Designing an antibody against an allene oxide cyclase barrel-like protein

A loop phenylalanine, flanked by an arginine and a glycine, is the landmark of this site on an allene oxide cyclase barrel-like domain-containing protein from Actinomycetes. The binder is an antibody Fv. Every structure and every effect on binding here comes from computation, not experiment.

Target: MATPIRLVSRRTRSTLPDMPTVGSTYVVLSDLFDDRGDAAGRGFATCSIVDVTAAGPVVAATMVLRLADGEIHYQRVFDRFGAYPRSGTGAILGGTGAYRDVLGEVEATWPDADQVDVVIHQVAGARG

Starting design: VH: EVQLVESGGGLVQPGGSLRLSCAASGFTLSRYQMHWVRQAPGKGLEWVASIWSTFGVTYYADSVKGRFTISADTSKNTAYLQMNSLRAEDTAVYYCARAMGSFFTDDNEEYWGQGTLVTVSS VL: DIQMTQSPSSLSASVGDRVTITCRASQSIDDELAWYQQKPGKAPKLLIYSASNLHSGVPSRFSGSRSGTDFTLTISSLQPEDFATYYCQQAYDAEFTFGQGTKVEIK

Here is the predicted structure of the unmutated complex.
């Protein structure tokens, strides 16, 4: 297993409307920090409300992590919006630049409402 | 301060109707899932209905489908339970509750009202 | 509908005892299980959500756990104020089904 890439994401903007419906699309912008707390880039998420169940909204999202040396793209479903902490995984779609060979999964953990801890788990043989 | 206050309970004959109200303060009701839960005297808790008014989504227990309607008036920050074709087995204290965990906010608190008694008896 | 089978229906225990209450779901509900405490004449109070997370203000002697479709509420050292009825509730689908309750009596 190659060395994981570790980032902290902090939301800076959300365009979620006040009265969204199934099919509504919105964006979430974030600042990214490395594990030392230094600025590492920007996060861009395109989110769509694809369902609303008894457990609440179901959101499909594509995240772009724009870093100094390239981008990492991943997708996941967010659902069961509830209390923190919470976690989930996303599928890496690919990357650019230094990350052009990235494969695997992203683990996202919300220790609280203000922070997402992002761990990019690369498949063996990827450059770390 | 978050508060939920139920009202509209009382004595009604079988086949009759009542409308319960759940007045909310300290939060925007439409941003949370709201529930009605009832408890017959000496019995356990029974979920009745839920609404998430922003999305226009409602759910009902099988025991009340077709007879009860949950709704909300966002201008009054109030949820309602319209109860029609009432039966003796609908006799209970009716609570409204606000779910924890909000899609719109970072709120981890659940709140319940004090309950309102509905008695269905001839 | 998802059925929640709670046991026991009642129990008696002494102050300081370790108490366990179990709840079984009729199908997988992931971790979407809550535990409630209700004292006579009062609204229910949320203790545990998502199977194991303590709700705000709940004493640490309360804990929840899951093994498959079996869920357990544990009170590690029973206190006099823990006399109450306890309910599990699934929060997985639209029915939000409660268990039938467990009355805990202090000897």
């Amino acid at each position: 297993m190659a060395t994981p890439i570790r980032l902290v994401s902090r939301r800076t903007r959300s365009t979620l409307p006040d009265m969204p419906t199934v099919g509504s699309t919105y964006v979430v912008l974030s600042d990214l920090f490395d594990d030392r707390g230094d600025a590492a880039g920007r996060g861009f998420a395109t989110c769509s409300i694809v369902d609303v169940t008894a457990a609440g909204p179901v959101v499909a999202a594509t995240m772009v992590l724009r870093l100094a040396d390239g981008e990492i793209h991943y997708q996941r479903v967010f659902d069961r919006f509830g209390a923190y902490p919470r976690s989930g995984t996303g599928a890496i779609l690919g990357g650019t630049g230094a990350y052009r060979d990235v494969l695997g999964e992203v683990e996202a953990t919300w220790p609280d409402a203000d922070q997402v801890d992002v761990v990019i788990h690369q498949v063996a043989g990827a450059r770390g | 301060e978050v508060q939920l206050v139920e009202s509209g309970g009382g004595l009604v004959q079988p086949g009759g109707s009542l409308r319960l109200s759940c007045a909310a303060s300290g939060f925007t009701l439409s941003r949370y899932q709201m529930h009605w839960v009832r408890q017959a005297p000496g019995k356990g808790l029974e979920w009745v209905a839920s609404i998430w008014s922003t999305f226009g989504v409602t759910y009902y227990a099988d025991s009340v489908k077709g007879r009860f309607t949950i709704s909300a008036d966002t201008s009054k920050n109030t949820a309602y339970l319209q109860m029609n074709s009432l039966r003796a087995e609908d006799t209970a204290v009716y609570y409204c509750a606000r779910a924890m965990g909000s899609f719109f906010t970072d709120d981890n608190e659940e709140y319940w009202g004090q309950g309102t008694l509905v008695t269905v008896s001839s | 509908d998802i059925q929640m089978t709670q046991s026991p229906s009642s129990l008696s225990a002494s102050v300081g005892d370790r108490v366990t209450i179990t709840c079984r779901a009729s199908q997988s509900i992931d971790d979407e299980l809550a535990w409630y405490q209700q004292k006579p004449g009062k609204a229910p109070k949320l203790l545990i959500y998502s199977a194991s997370n303590l709700h705000s203000g709940v004493p640490s002697r309360f804990s929840g756990s899951r093994s498959g479709t079996d869920f357990t509420l544990t009170i590690s050292s029973l206190q006099p104020e823990d006399f109450a009825t306890y309910y599990c509730q699934q929060a997985y689908d639209a029915e939000f089904t409660f268990g039938q309750g467990t009355k805990v009596e202090i000897k």

Numbering runs sequentially along each chain. Antibody residues are marked heavy or light, and unmarked residues belong to the target.

At the start, heavy F103 in CDR-H3 lies against that phenylalanine, F81, and its neighbors L16, Y26, I49, P57 and V59. Heavy CDR-H2 covers M19, P20 and the stretch from V52 to P57, while the light chain meets R80, A83 and Y84. Each new design is compared with the working design, the best so far.

1. What does heavy T54I + T58A do to predicted affinity? Result: It raises it. In CDR-H2, heavy T54 touches M19, whereas isoleucine also reaches P20, plausibly because a larger nonpolar side chain suits this greasy loop. Heavy position 58 makes no lasting contact either way, and the backbone of light A91 gains a hydrogen bond to R80. Both replacements enter the working design.

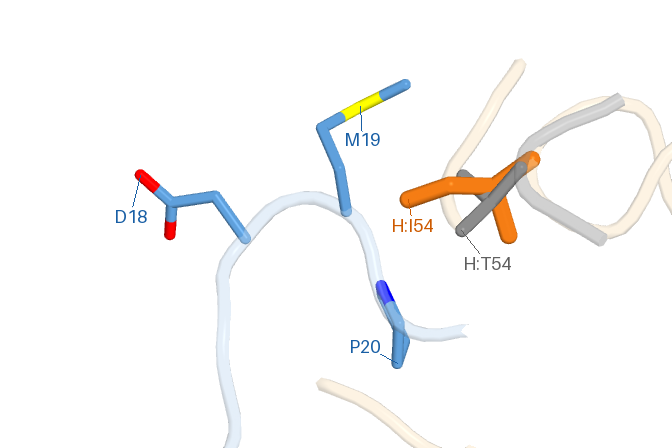
Heavy T54I beside D18, M19 and P20, with the old side chain gray, the new one orange and target residues blue. Throughout, dashed lines are the polar contacts of just the one model drawn; the description keeps to bonds found in a majority of the models.

2. What is the computed effect on binding of heavy N108D with light E32L + N53T + F96Y? Result: Strongly negative. Heavy N108 rests on A83 and hydrogen-bonds to the Y84 backbone; aspartate, lacking the amide donor, does neither. Light positions 53 and 96 let go of P85 and A54. Light L32 still touches R80 but cannot complement its charge. Any of these losses could matter, and the working design stands.

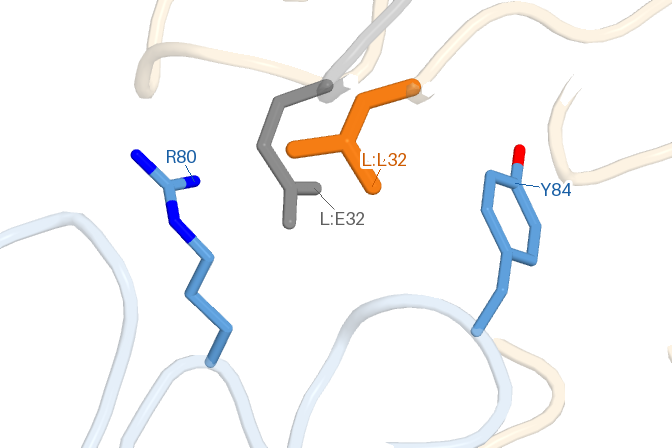
Light E32L with R80 and Y84.

3. Is predicted binding impaired by heavy I54P + S102M? Result: Yes, badly. The proline keeps M19 and P20, and the methionine reaches P57 where serine only grazes G82. However, heavy F103 loses V59, and heavy F104 loses L16 and P20. The bulkier methionine may displace the CDR-H3 tip, or proline may reshape CDR-H2. Neither is kept.

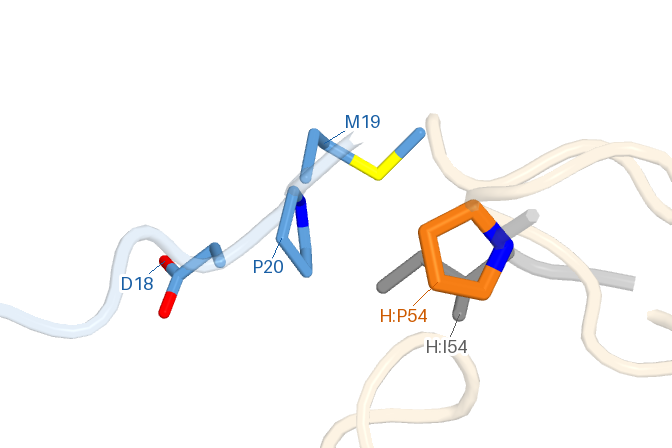
Heavy I54P near D18, M19 and P20.

4. Which direction does modelled binding move with heavy F55L + V57W? Result: Sharply downward. In the working design, heavy F55 spans P20, V52 and P57, and heavy V57 sits against V52. The new design has no reliable placement on the target, so lost ring surface and crowding by tryptophan are only guesses. Both are dropped.

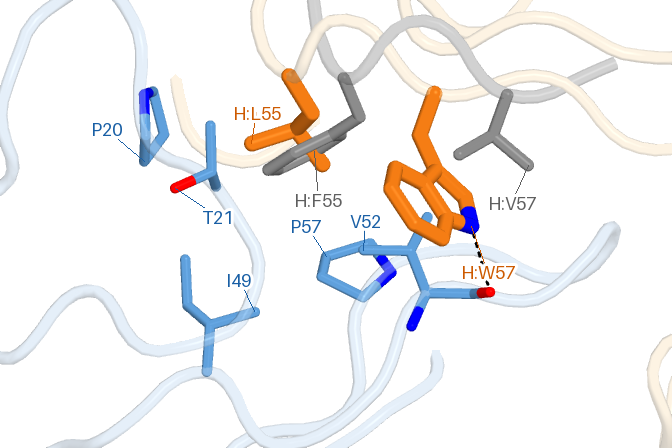
Heavy F55L + V57W with P20, T21, I49, V52 and P57.

5. Would heavy Q33I + M100I cost the binder some predicted binding, true or false? Result: True, much is lost. Heavy Q33 in CDR-H1 hydrogen-bonds to the A54 backbone, which an isoleucine side chain cannot do. Heavy M100 lies on A83, and the shorter, branched replacement loses that contact. The bond from light A91 to R80 also goes. The working design is unchanged.

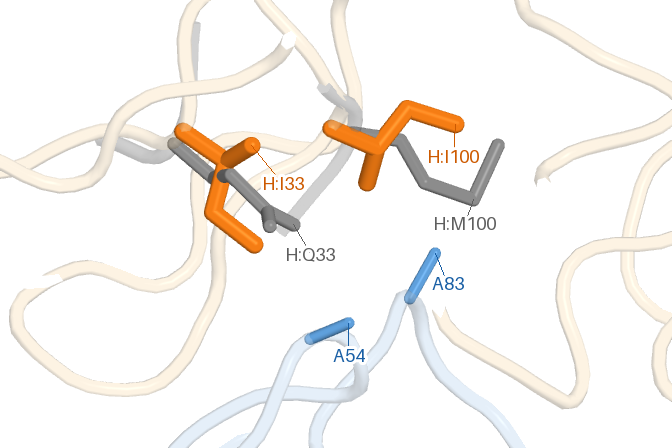
Heavy Q33I + M100I with A54 and A83.

6. What does heavy V57I with light Y92F do to expected affinity? Result: It lowers it. Heavy I57 touches V52 just as valine does. In CDR-L3, light F92 keeps the backbone hydrogen bond to R80 but loses the tyrosine's packing against it, a possible cause of the decline. Neither is carried forward.

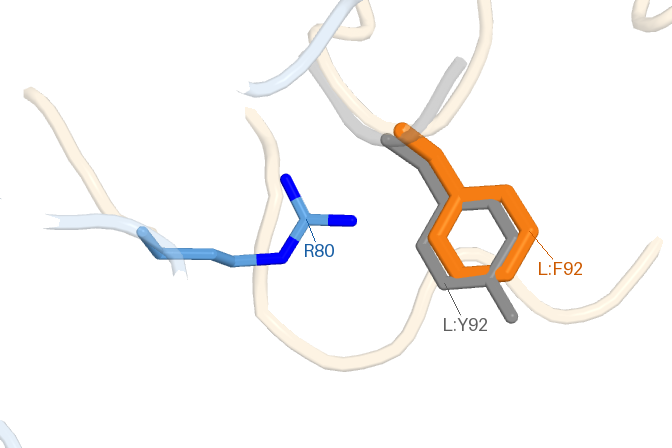
Light Y92F beside R80.

7. What is the predicted effect on binding of heavy G101R with light S50N? Result: Positive. Heavy G101 only brushes G82, while arginine lies along A55 and hydrogen-bonds to its backbone. Light N50 in CDR-L2 bonds to the A83 backbone, where serine has no stable contact. These gains apparently outweigh placing a positive charge near R80 and R86. Both join the working design.

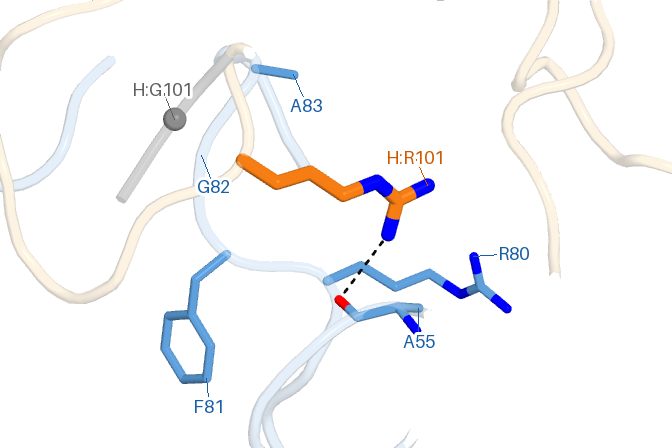
Heavy G101R among A55, R80, F81, G82 and A83.

8. Is modelled binding impaired by heavy S53P + F104L + T105Q + D106S? Result: Not at all; it is enhanced. Heavy L104 trades the phenylalanine's contact with L16 for F81 and W110. Heavy D106, which starts out paired with R11, is by now just an acid close to D114, so serine probably relieves repulsion. Heavy P53 stays off the target, and heavy Q105 hardly meets it. Heavy M100 gains a backbone hydrogen bond with A83, though heavy I54 leaves M19. All four are kept, with the credit shared.

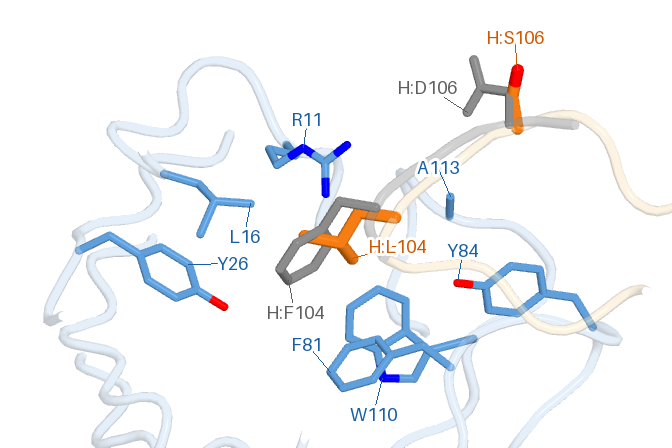
Heavy F104L + D106S with R11, L16, F81, Y84, W110 and A113.

9. Which way does computed binding move with heavy R31K + R101G and light D31N + N50S? Result: Far downward. Glycine gives up the hold of heavy R101 on A55, and light S50 bonds to the backbone of Y84 instead of A83. Heavy W52 also loses A55, and heavy M100 loses A83. Position 31 has little or no contact in either chain, so the loosening around A55 and A83 seems the likelier cause. None is kept.

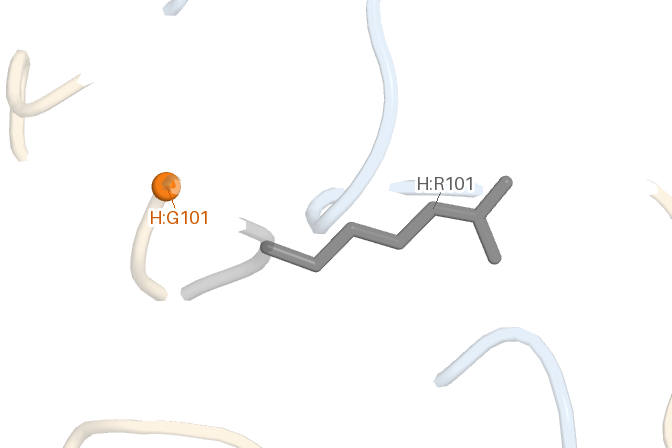
Heavy R101G, with the old binder laid onto the new pose and no target residue close enough to draw.

10. Would heavy R101G + Q105D cost predicted binding, true or false? Result: True, a great deal. The A55 contact goes again, and heavy D105 merely skims A113. Backbone hydrogen bonds from heavy M100 to A83 and heavy S102 to F81 vanish, and heavy L104 shifts from F81 to L16. Arginine may help hold CDR-H3 in place, though the aspartate could also be responsible. The working design stands.

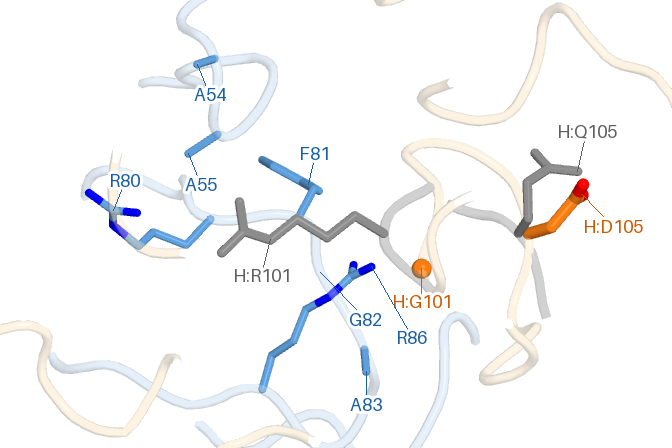
Heavy R101G + Q105D with A55, R80, F81, A83 and R86.

11. What does heavy L104F with light F96W do to modelled affinity? Result: It lowers it greatly. The restored phenylalanine returns to L16, abandoning F81 and W110. Light W96 loses the contact that light F96 makes with A54, and heavy Q33 and W52 lose their hydrogen bonds to that residue's backbone. Both larger side chains may fit poorly. Neither is retained.

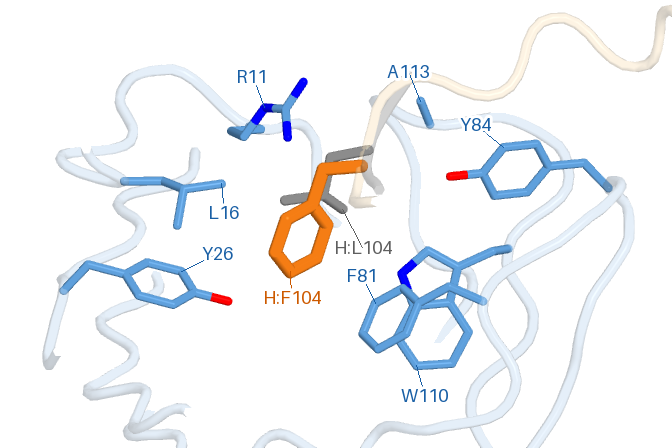
Heavy L104F with L16, Y26, F81 and W110.

12. What is the expected effect on binding of heavy W52H + R101L? Result: Strongly negative. Heavy W52 bonds to the A54 backbone and covers A55, G56 and P57, while heavy R101 also leans on A55. Shortening both may leave this loop unsupported, but no dependable model of the complex emerges to show it. Both are discarded.

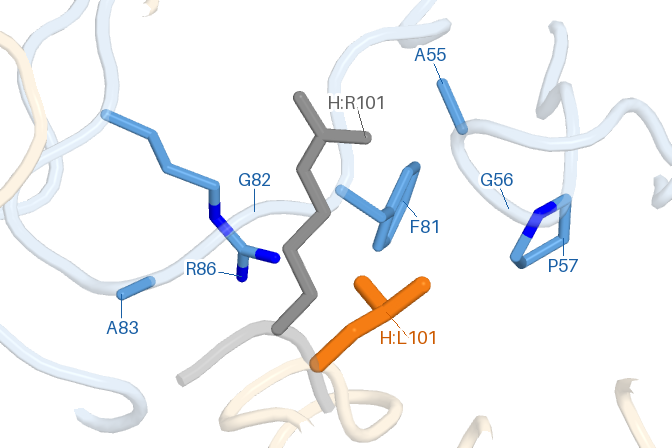
Heavy R101L with A55, G56, P57, F81 and R86.

13. Is predicted binding impaired by heavy R31K + Y59F + F103Y with light F96T? Result: Yes, severely. Heavy Y59F removes the hydroxyl that can bond to the A54 backbone, and heavy F103Y brings one into a nonpolar patch. Light F96T removes a ring from A54, while heavy R31 has little contact to lose. The binder's position becomes uncertain, so these remain suspects only. None is adopted.

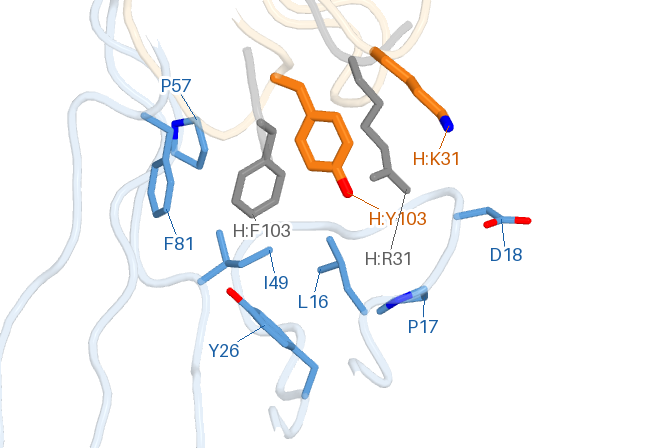
Heavy F103Y + R31K, laid onto the earlier design's pose, with L16, D18, Y26, I49, P57 and F81.

14. Which direction does computed binding move with heavy R31Q + Y59D? Result: Steeply downward. Heavy R31 only brushes L16, P17 and D18, but heavy Y59 lies over T53 and A54 and bonds to the A54 backbone. A short acid probably cannot do that job, although no trustworthy structure is available to check. Both are dropped.

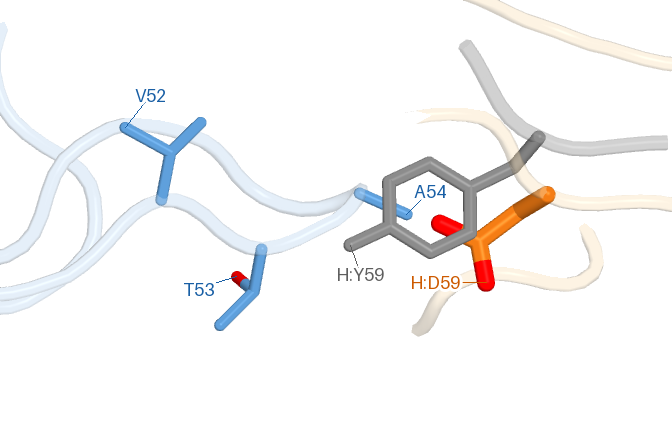
Heavy Y59D with V52, T53 and A54.

The best overall is design 8, predicted with a confident interface to bind far better than the start. It carries heavy S53P + T54I + T58A + G101R + F104L + T105Q + D106S and light S50N.

Final design: VH: EVQLVESGGGLVQPGGSLRLSCAASGFTLSRYQMHWVRQAPGKGLEWVASIWPIFGVAYYADSVKGRFTISADTSKNTAYLQMNSLRAEDTAVYYCARAMRSFLQSDNEEYWGQGTLVTVSS VL: DIQMTQSPSSLSASVGDRVTITCRASQSIDDELAWYQQKPGKAPKLLIYNASNLHSGVPSRFSGSRSGTDFTLTISSLQPEDFATYYCQQAYDAEFTFGQGTKVEIK

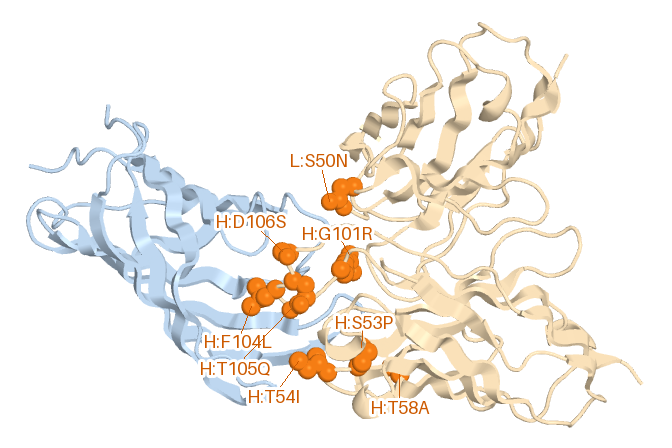
The whole final complex, with the target pale blue, the binder pale orange and side chains that differ from the start as orange spheres.

What does this target want? Replacements come in groups, so single-position preferences are inferences. The predictions favor nonpolar side chains around F81 and P20: heavy F103 against L16, I49, P57, V59 and F81, heavy L104 against F81 and W110, and heavy I54 and F55 on P20. Around A54 and A55, they favor the rings of heavy W52, heavy Y59 and light F96, plus the long side chain of heavy R101.

They also favor hydrogen bonds to exposed backbone: heavy Q33, W52 and Y59 at A54, and heavy N108, light Y49 and light N50 at A83 and Y84. Heavy M100 and S102 add backbone pairing with A83 and F81. Light E32 supplies an acid for R80 and R86, and light Y92 rests on R80.

The predictions argue against stripping those hydrogen-bond donors, shrinking heavy W52, F55 or R101, enlarging heavy V57, S102, L104 or light F96, and placing an acid near D114.